# Nanobody replacements against a DUF86 domain-containing protein

The target is a DUF86 domain-containing protein from an unclassified Zunongwangia.

Target sequence: MKNSLGYIQDMLEHISYIKDFLFDVSEEELSKNKEKEFAIIRSFEVIGEAGKKVDKHLKLKYPGIPWRKMAGFRDILIHDYDRVITEILWITATKELPPLKAQLLQIIEDES

Starting nanobody, numbered sequentially like the target: EVQLVESGGGLVQAGGSLRLSCVASGIILEGHQLAWYRQPPGNERDWVATIEDEDTGYADSVKGRFTVSRDNAKNTLYLQMNSLEPEDTATYYCWDNEEQIWGQGTLVTVSS

Predicted starting complex, target first:
């Protein structure tokens, strides 16, 4: 059984993948590249799924992290895909992932 | 208008007790991850306690002395503080993680 730090490492890995996929890419370029969109969507699904598996006690210790928002985003991507548009993927990737990455790195440092 | 308003702070002798309240308007707190933080004079805000549904978490410095709770009917988050020490002197803030908002703070001063 993977422990919570392992799930947090999975989240960090996929945040890194999204950053790489969007390197030197504009929102307009993303909207014209279904291969990149699908890759980013898959990584968001992993981030949300791994986040759901983090132990409750750890989530309570780090209430600044949007645990439920990530799970909710993952659920939309899996079950309600027709509401997924490039703008949502872009905003989530460029505005929400950087502070999340910093918070996840802090958890690794604190709990290791 | 979404708003969190803390109250119940004041001056208390070491060893005493206080109960803080955080009343929400414009949002419903039930189901949200909610937290108390505190900011000692001249210092950064520190996490104190978290509640989500029936689950609670506490900073080591307050375990056994502080209890976080919620009354969904009153849309209010509480912090019961017992066995207060001068080191507990701080401005106490409530935090709603889903809405990503702070209250205005309530000052607690613990004198020796």
């Amino acid at each position: 059984m993977k422990n919570s730090l392992g799930y947090i490492q999975d989240m960090l890995e996929h945040i890194s993948y999204i950053k790489d996929f969007l390197f030197d890419v504009s929102e307009e370029e993303l909207s014209k590249n279904k291969e990149k969109e699908f890759a980013i969507i898959r990584s968001f699904e992993v981030i949300g799924e791994a986040g759901k598996k983090v132990d409750k006690h750890l989530k309570l210790k780090y209430p600044g992290i949007p645990w439920r928002k990530m799970a909710g985003f993952r659920d939309i991507l899996i079950h309600d895909y027709d509401r997924v548009i490039t703008e949502i993927l872009w905003i989530t990737a460029t505005k929400e992932l950087p502070p999340l990455k910093a918070q996840l790195l802090q958890i690794i440092e604190d709990e290791s | 208008e979404v708003q969190l308003v803390e109250s119940g702070g004041g001056l208390v002798q070491a060893g005493g007790s206080l109960r803080l309240s955080c009343v929400a308007s414009g949002i419903i707190l039930e189901g949200h991850q909610l937290a108390w933080y505190r900011q000692p004079p001249g210092n950064e805000r520190d996490w104190v306690a978290t509640i989500e549904d029936e689950d609670t978490g506490y900073a080591d410095s307050v375990k056994g002395r502080f209890t976080v709770s919620r009354d969904n009917a009153k849309n209010t988050l509480y912090l019961q503080m017992n066995s207060l020490e001068p080191e507990d002197t701080a401005t106490y803030y409530c935090w709603d993680n889903e809405e990503q908002i702070w209250g205005q703070g309530t000052l607690v001063t613990v004198s020796s």

All structures and outcomes here are computed predictions, and none comes from a measurement of binding.

## Round 1

What does Q33E do in the nanobody's CDR1?

Prediction: It is expected to reduce affinity sharply. Gln33 hydrogen-bonds to the backbone of target Lys59 and rests against target Pro63, whereas the variant cannot be placed reliably. Glutamate has a similar shape, so its charge may be poorly tolerated here. The starting design remains the running best.

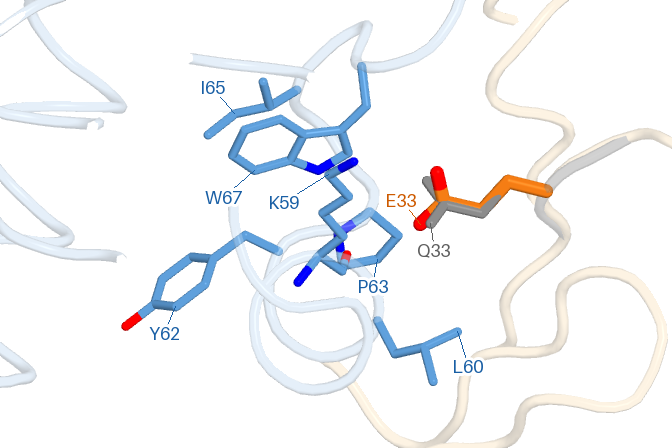
Q33E overlaid on the earlier pose near target Lys59 and Pro63, with the old side chain gray, the new one orange and target residues blue. These views use one predicted model apiece and draw its polar contacts as dashes; some don't hold up in repeat predictions, and the text doesn't count them.

## Round 2

How does Q100S, in CDR3, affect the complex?

Prediction: It is predicted to stabilize the complex. Gln100 only grazes target Gly64, and serine makes no consistent contact, so the contacts do not explain the gain. Ser100 joins the running best.

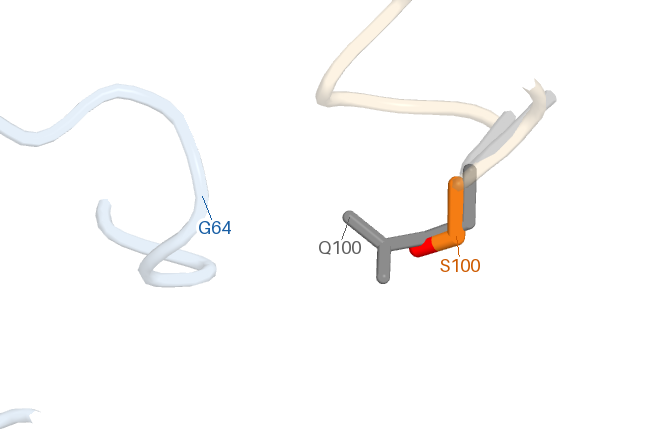
Q100S beside target Gly64.

## Round 3

What follows from combining G31K, E52D, T56V and N97R across the three CDRs?

Prediction: Predicted binding is reduced. Arg97 lies against target Pro63, Gly64 and Pro66 but lacks Asn97's hydrogen bonds to the backbone of Pro63 and Ile65. Lys31 loses Gly31's backbone hydrogen bond to target Arg68. Asp52 preserves the salt bridge that Glu52 now makes with Arg68, and Val56, like threonine, just brushes target Leu60.

Nanobody Gln33 and Trp95 also lose hydrogen bonds to the target backbone, and Glu98 leaves Arg68. These losses plausibly explain the decline, though no single replacement can be blamed. None is kept.

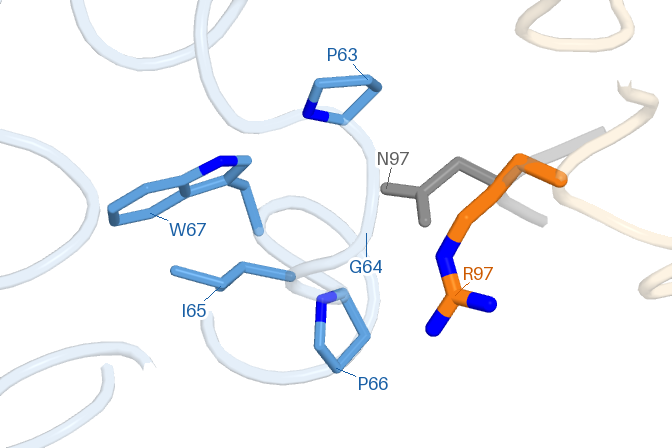
N97R beside target Pro63 through Trp67.

## Round 4

How does the nanobody fare with G31P in CDR1 and E52R, D55E and T56S in CDR2?

Prediction: The predicted effect is strongly negative, and no dependable bound structure emerges. In the running best, Gly31 and Glu52 engage target Arg68, while Asp55 forms a salt bridge with target Lys56. Arg52 could repel these basic residues and proline could distort CDR1, but the causes cannot be separated. The set is dropped.

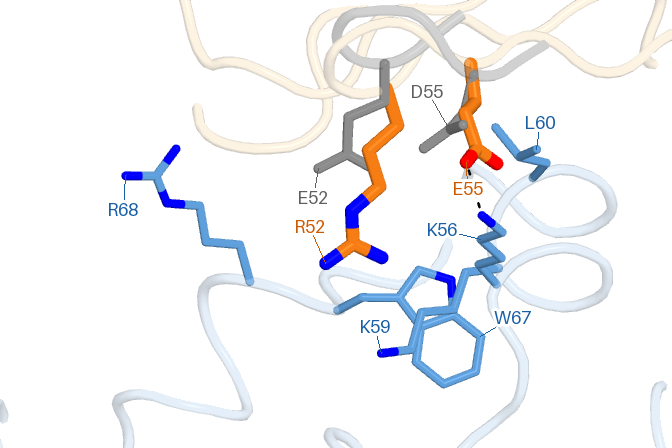
E52R and D55E near target Lys56, Leu60 and Arg68.

## Round 5

What happens when G31D and A35G in CDR1 accompany D55Q and T56F in CDR2?

Prediction: The set is predicted to be highly deleterious, leaving the binding mode uncertain. Glycine removes the methyl group that Ala35 sets against target Pro63, glutamine removes the charge paired with target Lys56, and phenylalanine adds bulk near target Leu60. Any of these might contribute. The running best stands.

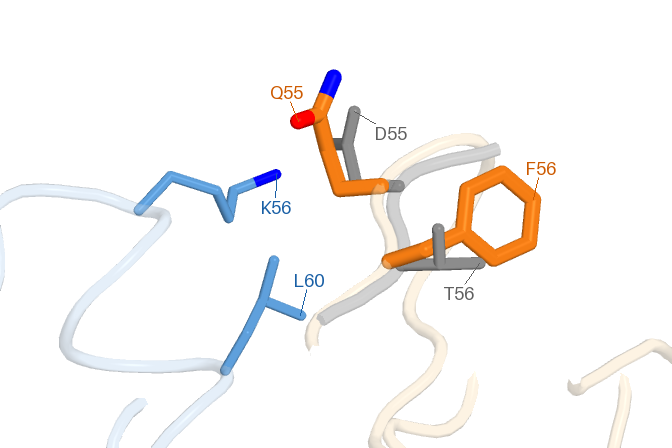
D55Q and T56F overlaid on the earlier pose near target Lys56 and Leu60.

## Round 6

What is the effect of T50M and E52W in CDR2 together with W95T and E98Y in CDR3?

Prediction: They are predicted to destabilize the complex severely, and its geometry is unresolved. Beforehand, Thr50 and Trp95 hydrogen-bond to the backbone of target Leu60 and Pro63, respectively, while Glu52 and Glu98 meet target Arg68. Changing both hydrogen-bonding residues and both acids may remove too much polar complementarity. Nothing carries forward.

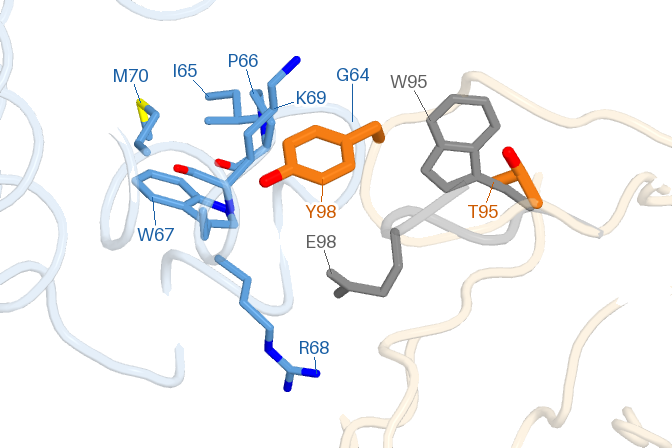
E98Y and W95T overlaid on the earlier pose near target Gly64, Pro66 and Arg68.

## Round 7

How does Q33I, a hydrophobic replacement in CDR1, fare?

Prediction: Predicted binding is greatly reduced. Isoleucine loses the hydrogen bond to target Lys59 and hardly reaches target Pro63, although nanobody Thr50 gains contact with that proline. A short, branched side chain may lack the reach to make up for the lost bond. Gln33 stays.

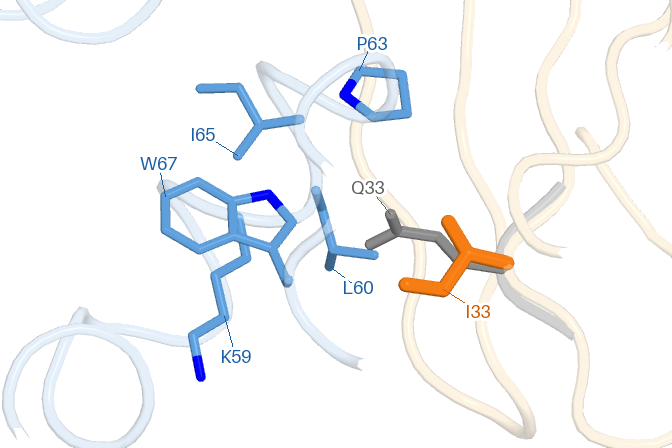
Q33I near target Lys59, Leu60 and Pro63.

## Round 8

What about Q33Y, which puts an aromatic ring at the same position?

Prediction: A large loss of affinity is expected. No trustworthy arrangement replaces the one in which Gln33 meets target Lys59 and Pro63. Taken with glutamate and isoleucine, tyrosine suggests that this site prefers a slender, flexible, uncharged side chain. It is discarded.

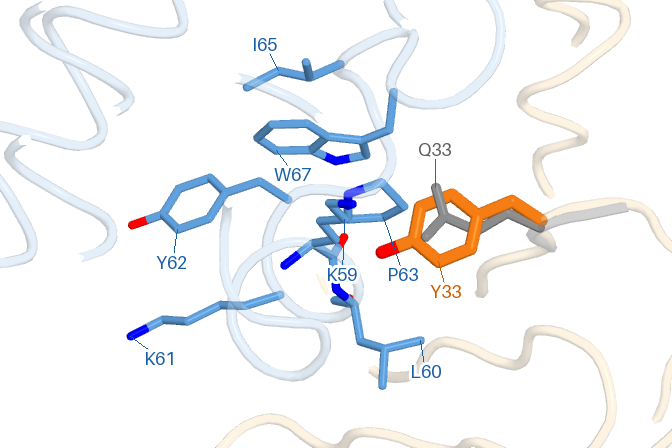
Q33Y overlaid on the earlier pose near target Lys59, Pro63 and Trp67.

## Round 9

What does G57A, which adds a methyl group in CDR2, do?

Prediction: It is expected to enhance affinity. Gly57 scarcely contacts target Leu60, whereas alanine sits against it. The methyl probably fills a small gap beside this hydrophobic helix residue. The running best now carries Ala57 and Ser100.

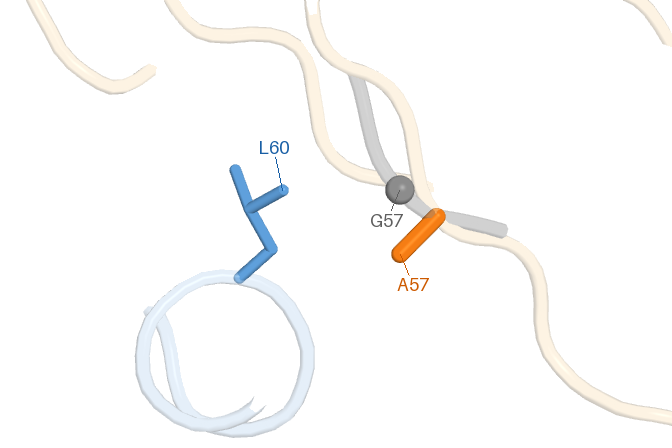
G57A beside target Leu60.

## Round 10

How does the complex respond to E52L in CDR2?

Prediction: The replacement is predicted to be strongly deleterious. Glu52 leans on target Lys56 and forms a salt bridge with target Arg68; leucine only skims Lys56 and Leu60. Nanobody Gln33 also loses its hydrogen bond to target Lys59, and Asn97 its packing against target Pro63. In this background, the glutamate seems to help hold neighboring contacts in place, and it is retained.

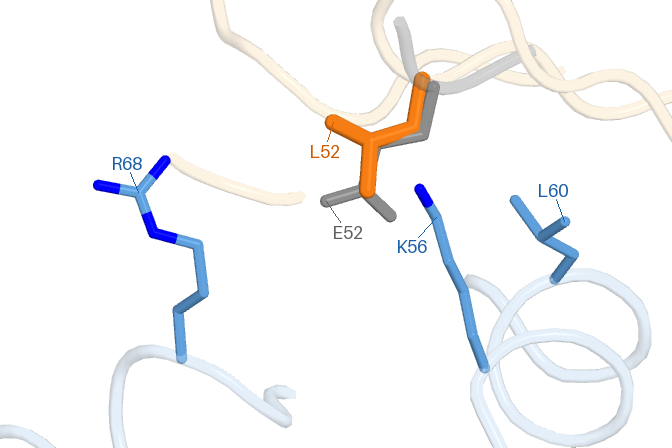
E52L near target Lys56, Leu60 and Arg68.

## Round 11

What comes of T50D, also in CDR2?

Prediction: Predicted binding is much reduced, with no credible placement on the target. Thr50 nestles against target Leu60 and hydrogen-bonds to its backbone. Aspartate lacks threonine's hydroxyl and methyl groups, and burying its charge beside leucine is probably costly. Thr50 remains.

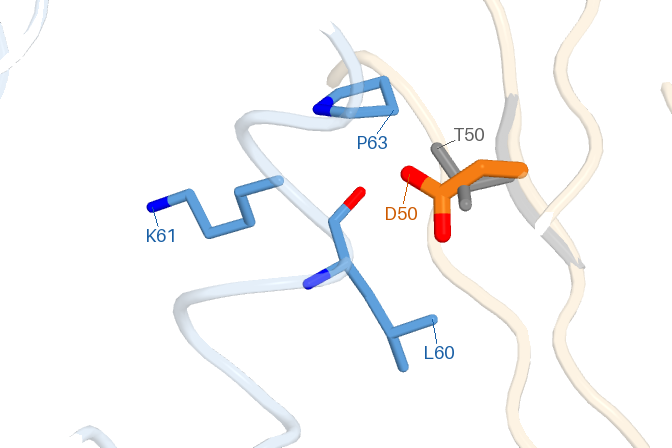
T50D overlaid on the earlier pose near target Leu60, Lys61 and Pro63.

## Round 12

What results from making G31D, Q33M, E52L and S100Q together?

Prediction: Predicted binding is improved. Met33 gives up the hydrogen bond to target Lys59 but spreads across Lys59, Leu60, Pro63 and Trp67, a surface suited to a flexible hydrophobic chain. Leu52 keeps contact with target Lys56 without the Arg68 salt bridge. Asp31 has no lasting contact, and the restored Gln100 lies against target Pro66.

Nanobody Thr50 gains packing with target Pro63 and Trp95 with target Gly64, while Asn97 loses its packing with Pro63. Since E52L alone is predicted to be deleterious, its effect appears to depend on its neighbors. Met33 may compensate, but no variant isolates it. All four replacements enter the running best.

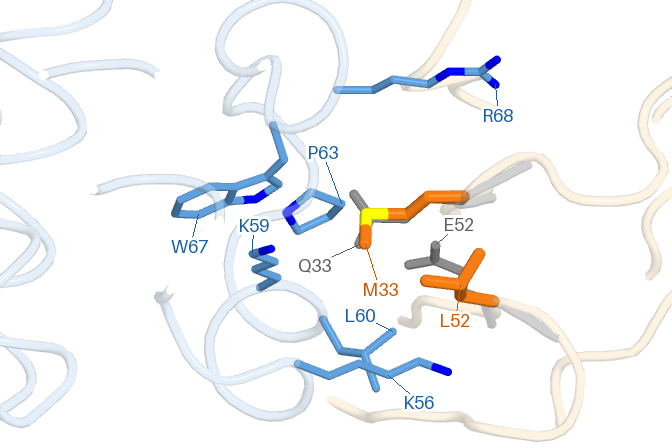
Q33M and E52L near target Lys56, Lys59, Leu60, Pro63, Trp67 and Arg68.

## Round 13

How does L52I in CDR2 fare alongside N97D, E98D and Q100H in CDR3?

Prediction: The set is expected to reduce affinity greatly, and the modelled complex is unreliable. Asn97 hydrogen-bonds to the backbone of target Pro63 and Ile65, and aspartate lacks its side-chain donor. Asp98 shortens the acid that reaches target Arg68. Either could matter, as could the altered shapes facing target Lys56 and Pro66. The running best is kept.

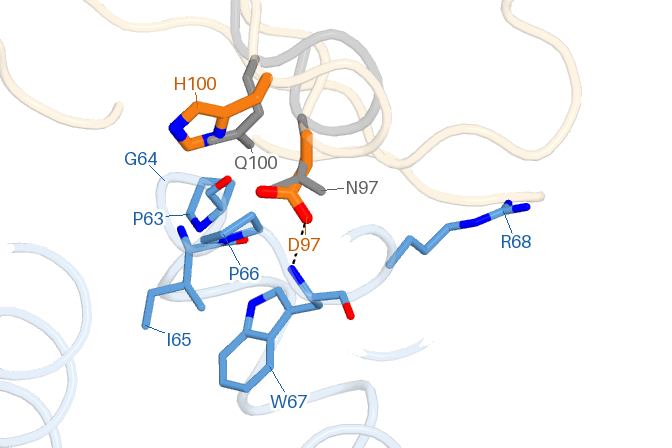
N97D and Q100H near target Pro63, Ile65 and Pro66.

## Round 14

What do T50L and D55Q in CDR2 do when joined by W95N and N97V in CDR3?

Prediction: Their predicted effect is severely negative, with no well-defined binding mode. Thr50, Trp95 and Asn97 all hydrogen-bond to the target backbone between Leu60 and Ile65. Leucine and valine side chains cannot do so, and asparagine lacks tryptophan's broad surface. The salt bridge to target Lys56 is also forfeited. The individual costs are unknown, and the set is rejected.

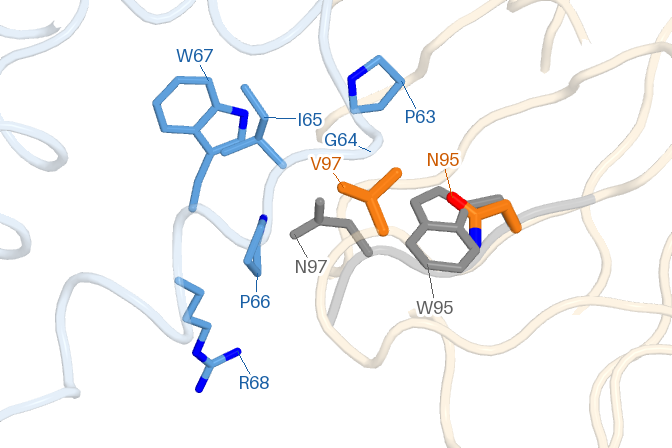
N97V and W95N overlaid on the earlier pose near target Pro63, Gly64 and Ile65.

## Round 15

What is the effect of L52S, a small polar replacement in CDR2?

Prediction: Predicted binding is essentially unchanged. Leu52 rests on target Lys56, while serine only lightly touches Lys56 and Leu60. Leucine's packing therefore seems to contribute little in this background. The running best keeps Leu52.

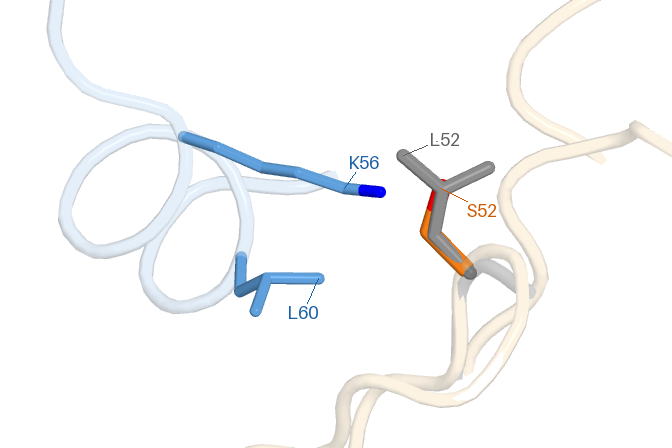
L52S near target Lys56 and Leu60.

## Round 16

What does D55E, which lengthens an acid in CDR2, do?

Prediction: It is predicted to be about neutral. Glutamate still lies against target Lys56 but loses aspartate's salt bridge, suggesting that this particular pairing is dispensable. Asp55 stays in the running best.

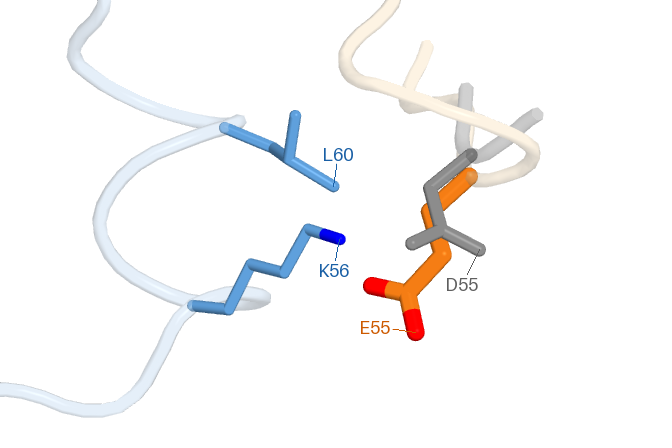
D55E near target Lys56 and Leu60.

## Round 17

How does E98Q, which removes a charge from CDR3, affect the complex?

Prediction: Affinity is expected to stay about the same. Gln98 keeps the packing against target Arg68 and exchanges the salt bridge for a hydrogen bond. A neutral polar partner of the same length apparently suffices. Glu98 is retained.

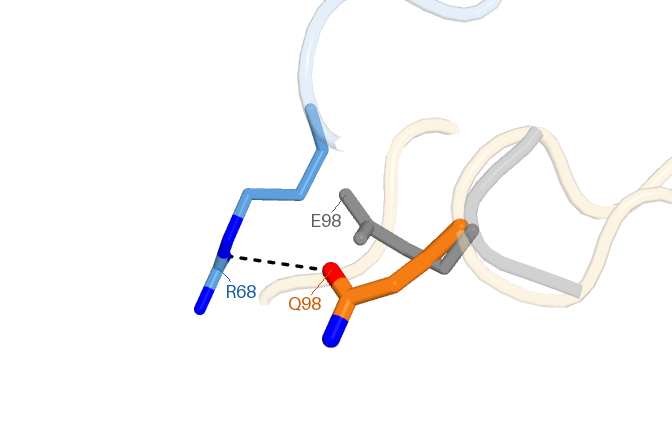
E98Q beside target Arg68.

## Round 18

What happens with A35L in CDR1?

Prediction: It is predicted to destabilize the complex markedly, and the variant has no convincing bound position. Ala35 sits against target Pro63, which nanobody Tyr37 and Trp47 also contact. Leucine probably overfills this space. Ala35 stays.

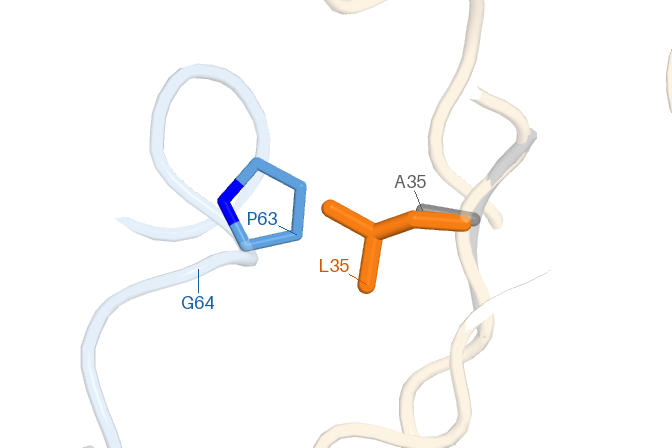
A35L overlaid on the earlier pose near target Pro63 and Gly64.

## The resulting design

The overall best is the round 12 design, which differs from the start by G31D, Q33M, E52L and G57A. Its predicted binding is greatly improved over the start, and its interface is modelled with confidence.

Final sequence: EVQLVESGGGLVQAGGSLRLSCVASGIILEDHMLAWYRQPPGNERDWVATILDEDTAYADSVKGRFTVSRDNAKNTLYLQMNSLEPEDTATYYCWDNEEQIWGQGTLVTVSS

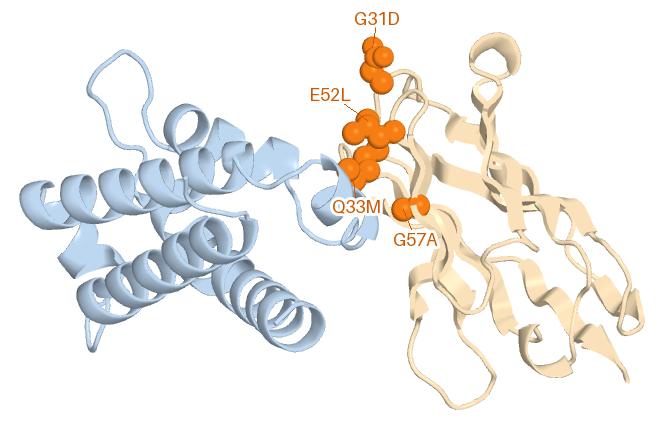
The final complex, with the target pale blue, the nanobody pale orange and side chains that differ from the start as orange spheres.

## What this target wants from a binder

The predictions favor a close fit around target Pro63 and the nearby helix residue Leu60. Nanobody Ala35, Tyr37, Trp47 and Trp95 surround the proline, while a small methyl group at position 57 meets the leucine. Position 33 appears to need a flexible, uncharged chain, either glutamine or the methionine of the best design.

They also favor retaining hydrogen bonds to the target backbone: nanobody Thr50 to Leu60, Tyr37 to Gly64, Trp95 to Pro63, and Asn97 to Pro63 and Ile65. Tyr37 and Trp47 are never varied, and Trp95 and Asn97 change only in combinations, so their individual importance is inferred.

Target Lys56 is met by nanobody Asp53 and Asp55, and target Arg68 by Glu98, with some latitude: Glu55 or Gln98 is predicted to be neutral. Position 52 depends on context, preferring glutamate to leucine in the Gln33 design but accepting leucine or serine in the Met33 design.

The predictions argue against glutamate, isoleucine or tyrosine at nanobody position 33, leucine's bulk at 35, aspartate at 50, and replacing several backbone-binding residues at once.